# Fitting a minibinder to a GntR family regulator

The surface we are looking at today is a largely hydrophobic patch, formed by two helices and neighboring loops and edged with charged side chains. It belongs to a GntR family transcriptional regulator from Intestinibaculum porci, and a helical, 90-residue minibinder covers it.

Here is the target: MFQLDPQSKASIYEQVVDYMKKLMIMQVLKADDKLPSVREFSKAIMVNPNTVSKAYKELERQGFTYTISGKGTFVAKREMTRDPKQVETLLTRIYEGYKELRYLGYGQDEALEIMDDFIKRRDAHDSH

And here is the starting binder: MSRAEIGRREAEEFGLGKLTREETIKAFKNFKKFYARTVERAKKKPGWRAIMEFAMNLIYAFLDEYKDEDEEIREMFEELERLEEELKKQ

Predicted complex (target, then binder):
């Protein structure tokens, strides 16, 4: 089986999923916030309702949202999804970036300070 | 950068193509229904505000395509500006 191009541009479905996840990760959409209905959101941004529905189902499958029958879809609490294996994978990726800073000549404390400052600056920017 | 310019960039990121004149009018009418139902939440909740502004920027971009050549659409663009001003009131 031949592998297809792994750099293919994300579909509209994936873009909706990624957009909503970004809002939740940055806590612009907070736990227990209600999302717009599929119908409302699809009409507002002129995207096929089936595409939005698929995106909402994927968000729920990934644990980012939950559904209350008759009331709608809501943002899930993030602490309930702290899978140790996922955390370790993310920390490994962060560590690789830290090692590259060290290779550029930054000392350990220097590299950590730069990373902290970068994160604080990004969090302030993304929250607005 | 204008909201229309921001909306064009958003549309490109989402892979949204150009709308016809008729589709643009329909999109604005659908947006007004969404706005009316949600504006009070959007004033109070940052998540709803972000979603509202994203949708509004798209509508700005769609209307901007025709506003210089179509009087009805120019009036819709001006109405959208009034809705934006109302959203900013606290």
């Amino acid at each position: 089986m031949f592998q297809l191009d792994p750099q293919s541009k994300a579909s509209i479905y994936e873009q909706v999923v990624d957009y909503m996840k970004k809002l939740m990760i940055m806590q612009v959409l907070k736990a227990d916030d209600k999302l717009p209905s599929v119908r409302e959101f699809s009409k507002a941004i002129m995207v096929n309702p089936n595409t939005v529905s698929k995106a909402y189902k994927e968000l729920e499958r990934q644990g980012f949202t939950y559904t209350i029958s008759g009331k709608g879809t809501f943002v899930a609490k993030r602490e309930m999804t702290r899978d140790p294996k996922q955390v370790e994978t993310l920390l490994t990726r962060i560590y690789e970036g830290y090692k590259e800073l060290r290779y550029l000549g930054y000392g350990q404390d220097e590299a950590l300070e730069i990373m902290d400052d970068f994160i604080k600056r990004r969090d302030a920017h993304d929250s607005h | 950068m204008s909201r229309a310019e921001i909306g064009r960039r958003e549309a490109e990121e989402f892979g949204l193509g150009k709308l016809t004149r008729e589709e643009t009018i329909k999109a604005f009418k659908n947006f007004k229904k969404f706005y009316a139902r949600t504006v009070e939440r959007a004033k109070k909740k940052p998540g709803w505000r972000a979603i509202m502004e994203f949708a509004m920027n798209l509508i700005y971009a769609f209307l901007d395509e025709y506003k210089d050549e179509d009087e009805e659409i120019r009036e819709m663009f001006e109405e959208l500006e009034r809705l934006e001003e109302e959203l900013k009131k606290q």

Every structure and binding effect you will meet is a computed prediction, and none is a measurement. Mutations are always in the binder, and we compare each mutant with the baseline, the best design so far.

## 1. K33E/R37G

Compared with the starting binder, K33E/R37G shows a predicted gain in affinity. On the binder's second helix, K33 has no stable partner, whereas E33 forms a salt bridge with target K43. Glycine gives up R37's marginal contact with target E40, and binder I51 picks up target L23. Charge pairing may help, but we cannot separate the two mutations. Both enter the baseline.

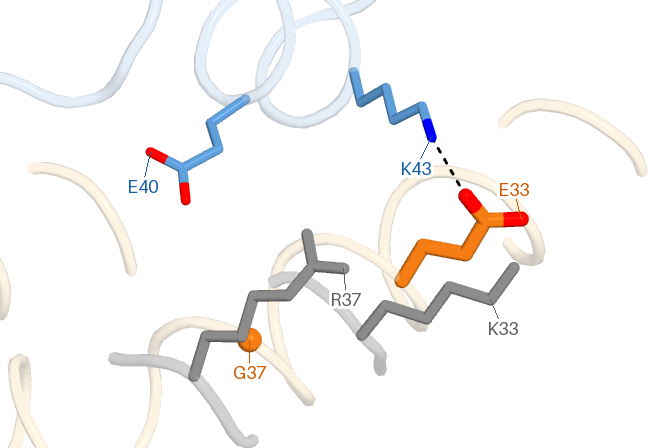
Here is K33E/R37G beside target E40 and K43, with old side chains gray, new ones orange and target residues blue. Only one of the repeated predictions is pictured each time, with dashes for its possible hydrogen bonds; the text goes by what most predictions agree on, which may be fewer bonds.

## 2. P46E/F54Y/F62H

P46E/F54Y/F62H is predicted to be unfavorable. All three lie in the third helix. E46 packs against target V28 and pairs with target K30, but Y54 keeps only target Y19, losing I45, and H62 drops a faint contact with target M46. Added polarity on a greasy surface may outweigh the new salt bridge. The baseline stays.

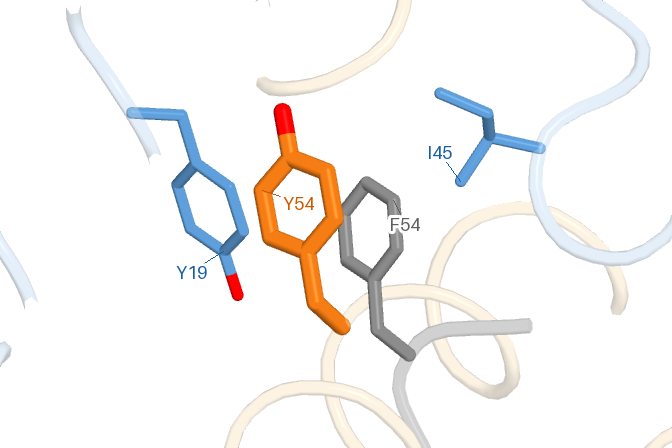
We see F54Y with target Y19 and I45.

## 3. L16G/W48L

L16G/W48L makes the binder bind far worse in the prediction, leaving no reliable pose. Loop residue L16 only grazes target I12 and I45. W48, in the third helix, lies against target K34, L35 and P36 and hydrogen-bonds to the K34 backbone. Leucine cannot make that bond, a plausible cause, though glycine may also loosen the loop.

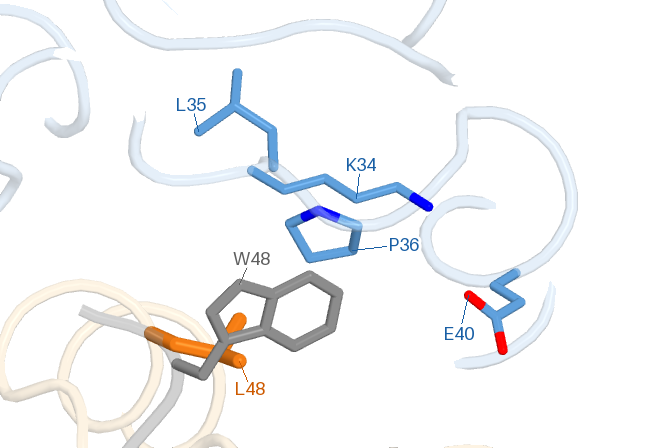
This view shows W48L with target K34, L35, P36 and E40.

## 4. E53L

For E53L, the computation gives severely impaired binding and no dependable placement. E53 sits in the third helix without a lasting target contact, so the contacts offer no explanation. Perhaps the binder itself needs a polar residue here.

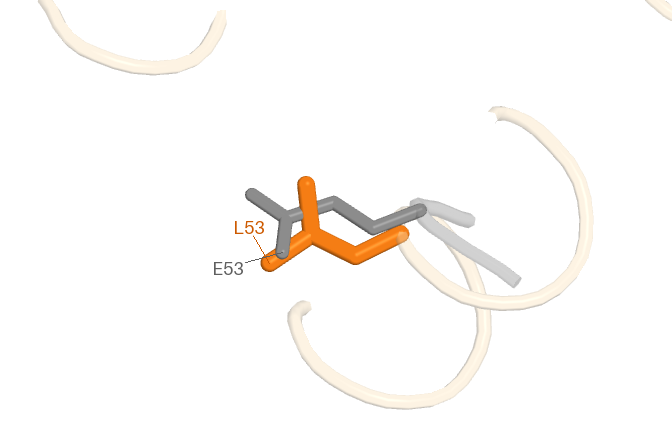
E53L appears alone, with no target residue close enough to draw.

## 5. K18D/F54H

Against the baseline, K18D/F54H shows a predicted loss of affinity. In the loop, D18 brushes target M1 and F2, where lysine had no steady partner. H54 still meets target Y19 and I45, and binder F62 gains packing on target M46. Both replacements of F54 are more polar and both mutants fare worse, suggesting a preference for a nonpolar ring, though neither replacement is tested alone.

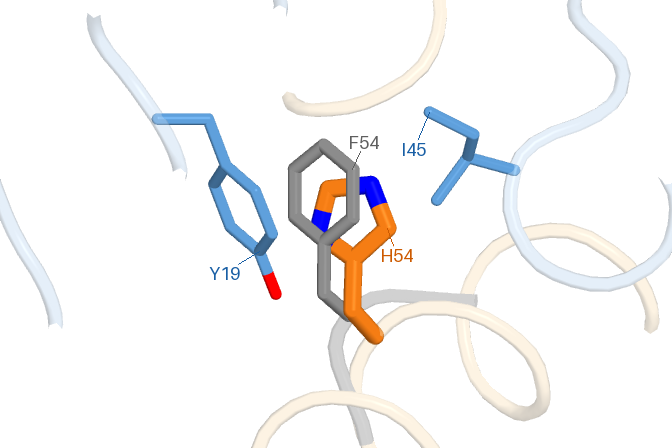
F54H is shown with target Y19 and I45.

## 6. G7V/I51Y

G7V/I51Y comes out strongly unfavorable, with no credible modelled complex. G7, in the first helix, has no regular target contact. I51, however, nestles among target M20, L23, P36 and F41. Tyrosine is probably too large and polar for that pocket, although valine could also crowd the binder's fold.

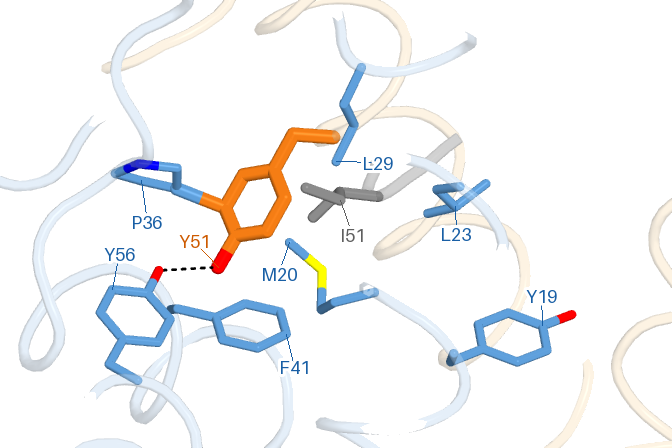
Around I51Y are target Y19, M20, L23, L29, P36, F41 and Y56.

## 7. G17Y/A55W

G17Y/A55W is expected to make binding much weaker, and the pose becomes uncertain. Loop residue G17 makes no stable target contact, while A55, in the third helix, rests against target A44. Tryptophan may not fit so close an approach, and losing glycine may strain the loop.

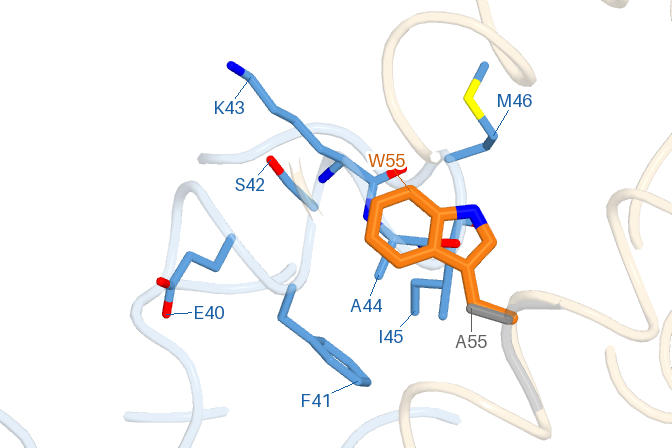
A55W is laid onto the earlier design's pose, beside target residues E40 through M46.

## 8. G15V/A50V/I51V

The prediction for G15V/A50V/I51V is badly impaired binding, without a trustworthy pose. In the baseline, loop residue G15 skims target L4 and I12, and A50 skims target Y19, L23 and V28. Branched valines may crowd both spots, while valine at 51 would fill less of the pocket. Any of these could be responsible.

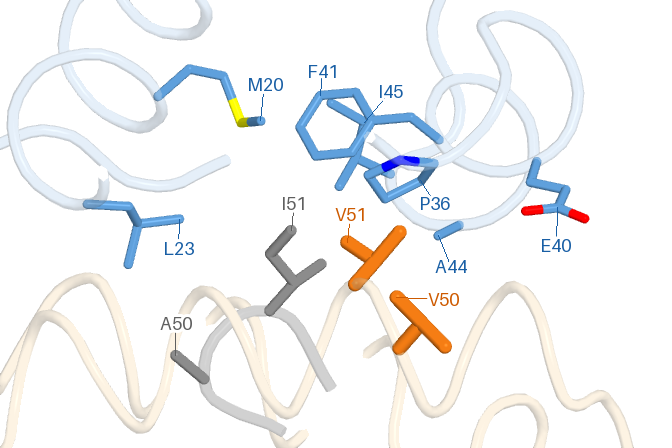
I51V and A50V appear with target M20, L23, P36, E40, F41, A44 and I45.

## 9. M52L/A55V/F62R

Relative to the baseline, M52L/A55V/F62R shows a large predicted gain in affinity. Position 52 has no steady target contact with either side chain. V55 keeps the contact with target A44, and R62 grazes target I45 where phenylalanine grazed M46. Elsewhere, binder K26 gains target M46 and binder N30 hydrogen-bonds to the backbone of target K43, while binder F54 lets go of target I45.

Valine may fill space that alanine leaves empty, without tryptophan's bulk, but the credit belongs to the trio. We carry all three forward.

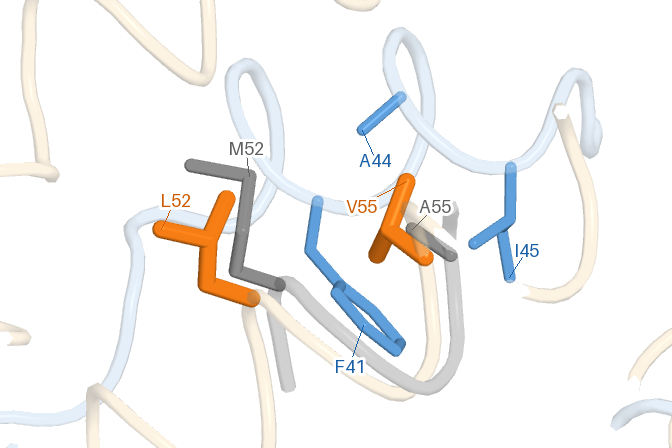
Here are A55V and M52L with target F41, A44 and I45.

## 10. I6R

I6R is computed to be highly unfavorable. Neither side chain at this first-helix position holds a target contact. Yet the newly gained contacts of binder K26 and N30 disappear, while binder A50 gains a backbone hydrogen bond to target Y19. The effect seems indirect, perhaps through disturbed packing between the binder's helices.

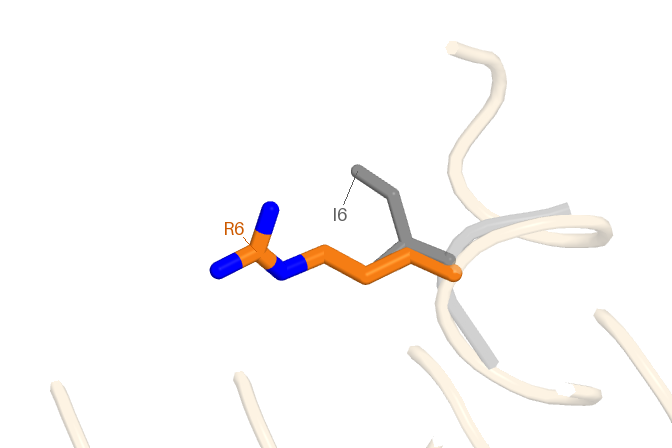
I6R is drawn without target residues, since none is near enough.

## 11. K26E

K26E makes the binder a better partner in the prediction. Lysine and glutamate both pack against target M46 from the second helix, so the contacts do not explain the gain. Negative charge may suit the neighborhood of target K43, though no new salt bridge appears. This single mutation joins the baseline.

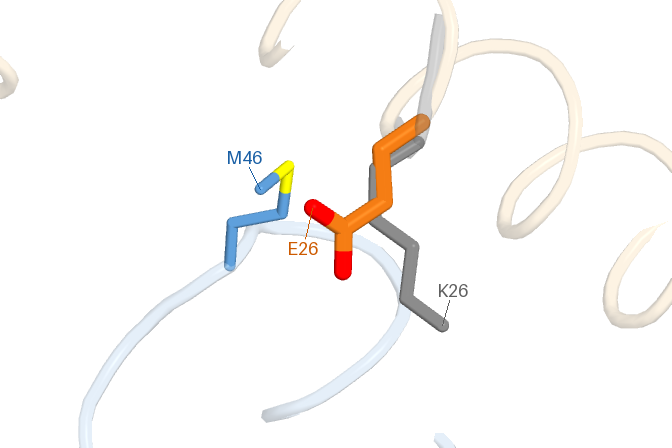
We see K26E next to target M46.

## 12. F14I/L16Y

For F14I/L16Y, modelled binding is greatly impaired. F14, on the first helix, spreads across target Q15, V16 and Y19, and L16 now packs on target I12. Their replacements merely brush I12. The pose shifts: binder E26 loses target M46, and binder A50 takes over target L23 from I51. The flat phenyl ring plausibly helps seat this end.

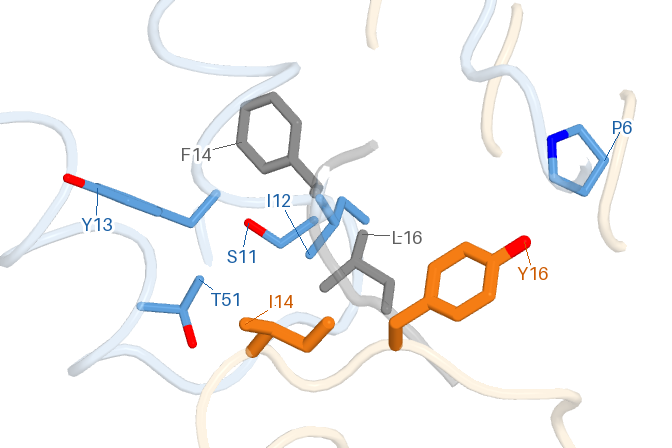
F14I/L16Y is shown with the old binder laid onto the new pose, near target P6, S11, I12, Y13 and T51.

## 13. E26D/N30W/L58V

Compared with the baseline, E26D/N30W/L58V shows a steep predicted loss of affinity and no convincing pose. Binder E26, N30 and L58 normally pack against target M46, K43 and I45, respectively. Two side chains shorten while one grows much larger, which could open gaps and cause a clash along one stretch of target.

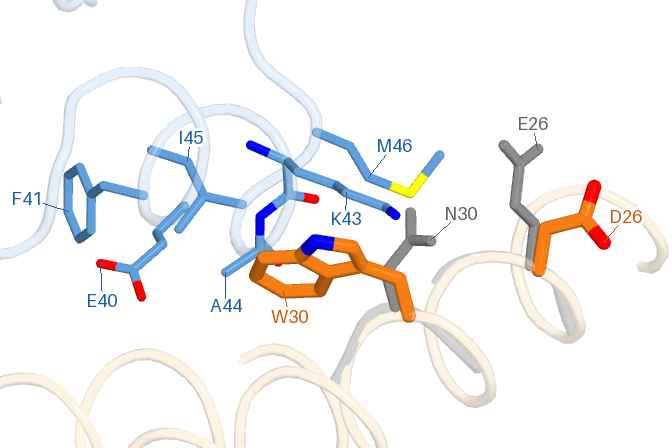
N30W and E26D are laid onto the earlier design's pose, with target E40, F41, K43, A44, I45 and M46.

## 14. F14L/N30S/L58F

F14L/N30S/L58F is predicted to be very unfavorable, with no reliable placement. Leucine removes the ring lying on target Q15, V16 and Y19, serine shortens the reach toward target K43, and phenylalanine adds bulk against target I45. Each keeps roughly its chemical character, so shape may be what matters.

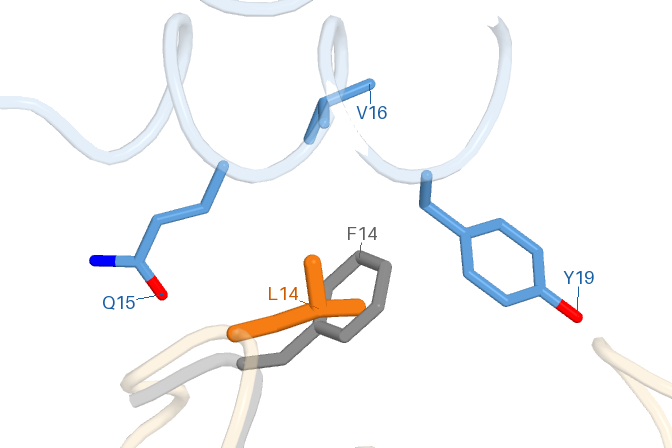
This view shows F14L with target Q15, V16 and Y19.

## 15. E23D/E33D

E23D/E33D leaves the binder's expected affinity about the same. Position 23, in the second helix, grazes target M46 either way. The shorter D33 loses the salt bridge to target K43, so that bridge looks dispensable, although negative charge here may still help. We keep the baseline.

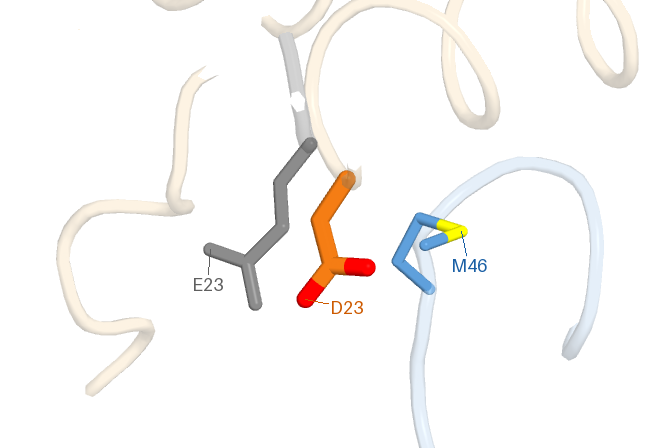
E23D is shown beside target M46.

## 16. N30L/E33M/P46A

The computed result for N30L/E33M/P46A is sharply impaired binding, with no dependable pose. Two polar neighbors of target K43 become hydrophobic, and the third helix loses a proline that lightly touches target V28. Greasy side chains may suit the lysine poorly. Every replacement of N30 accompanies a large loss, but always alongside other mutations.

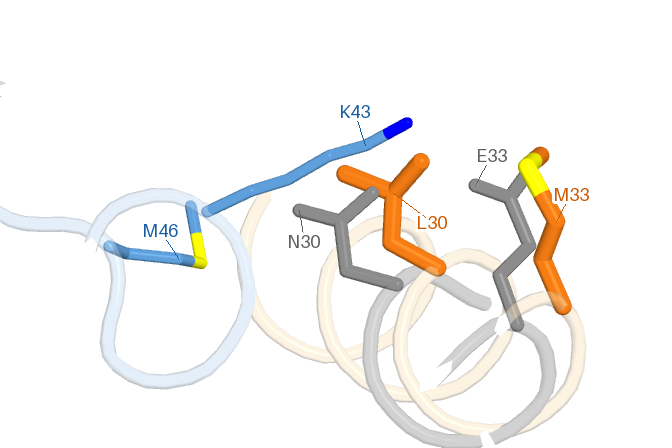
N30L and E33M are laid onto the earlier design's pose, beside target K43 and M46.

## What this target wants

The best design carries K26E/K33E/R37G/M52L/A55V/F62R. It has a confidently modelled interface and is predicted to bind far better than the start.

Here is its sequence: MSRAEIGRREAEEFGLGKLTREETIEAFKNFKEFYAGTVERAKKKPGWRAILEFVMNLIYARLDEYKDEDEEIREMFEELERLEEELKKQ

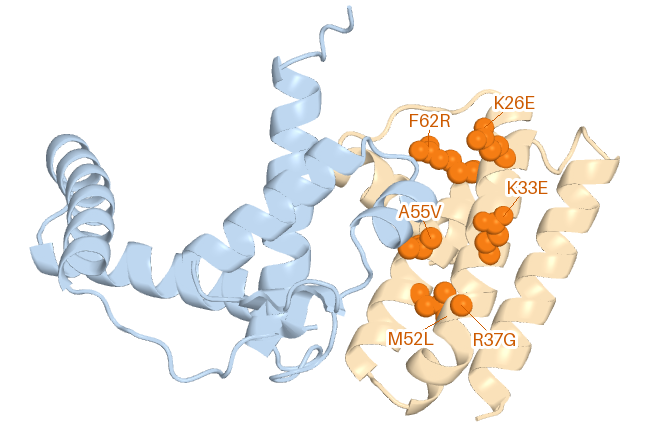
The whole final complex has the target in pale blue, the binder in pale orange and the side chains that differ from the start as orange spheres.

The predictions favor a closely fitted hydrophobic center. Binder F14 and F54 set nonpolar rings against target Y19, I51 fills the pocket of target M20, L23, L29, P36 and F41, and W48 both packs and hydrogen-bonds at target K34. Modestly sized V55 and L58 cover target A44 and I45, with binder F34 on target E40 and A44.

At the rim, they favor glutamate over lysine at binder position 26, the polar N30, and an acidic residue at 33, near target K43. Backbone hydrogen bonds from binder E13, G47 and A50 to target Q15, V28 and Y19, and a salt bridge from binder K45 to target D33, round out the fit.

They argue against large rings at 51 and 55, polar rings at 54, and replacing F14, W48 or the loop glycines, though that evidence comes from combined mutations. The clearest warnings are I6R and E53L: each causes a large predicted loss on its own, from a position with no steady hold on the target.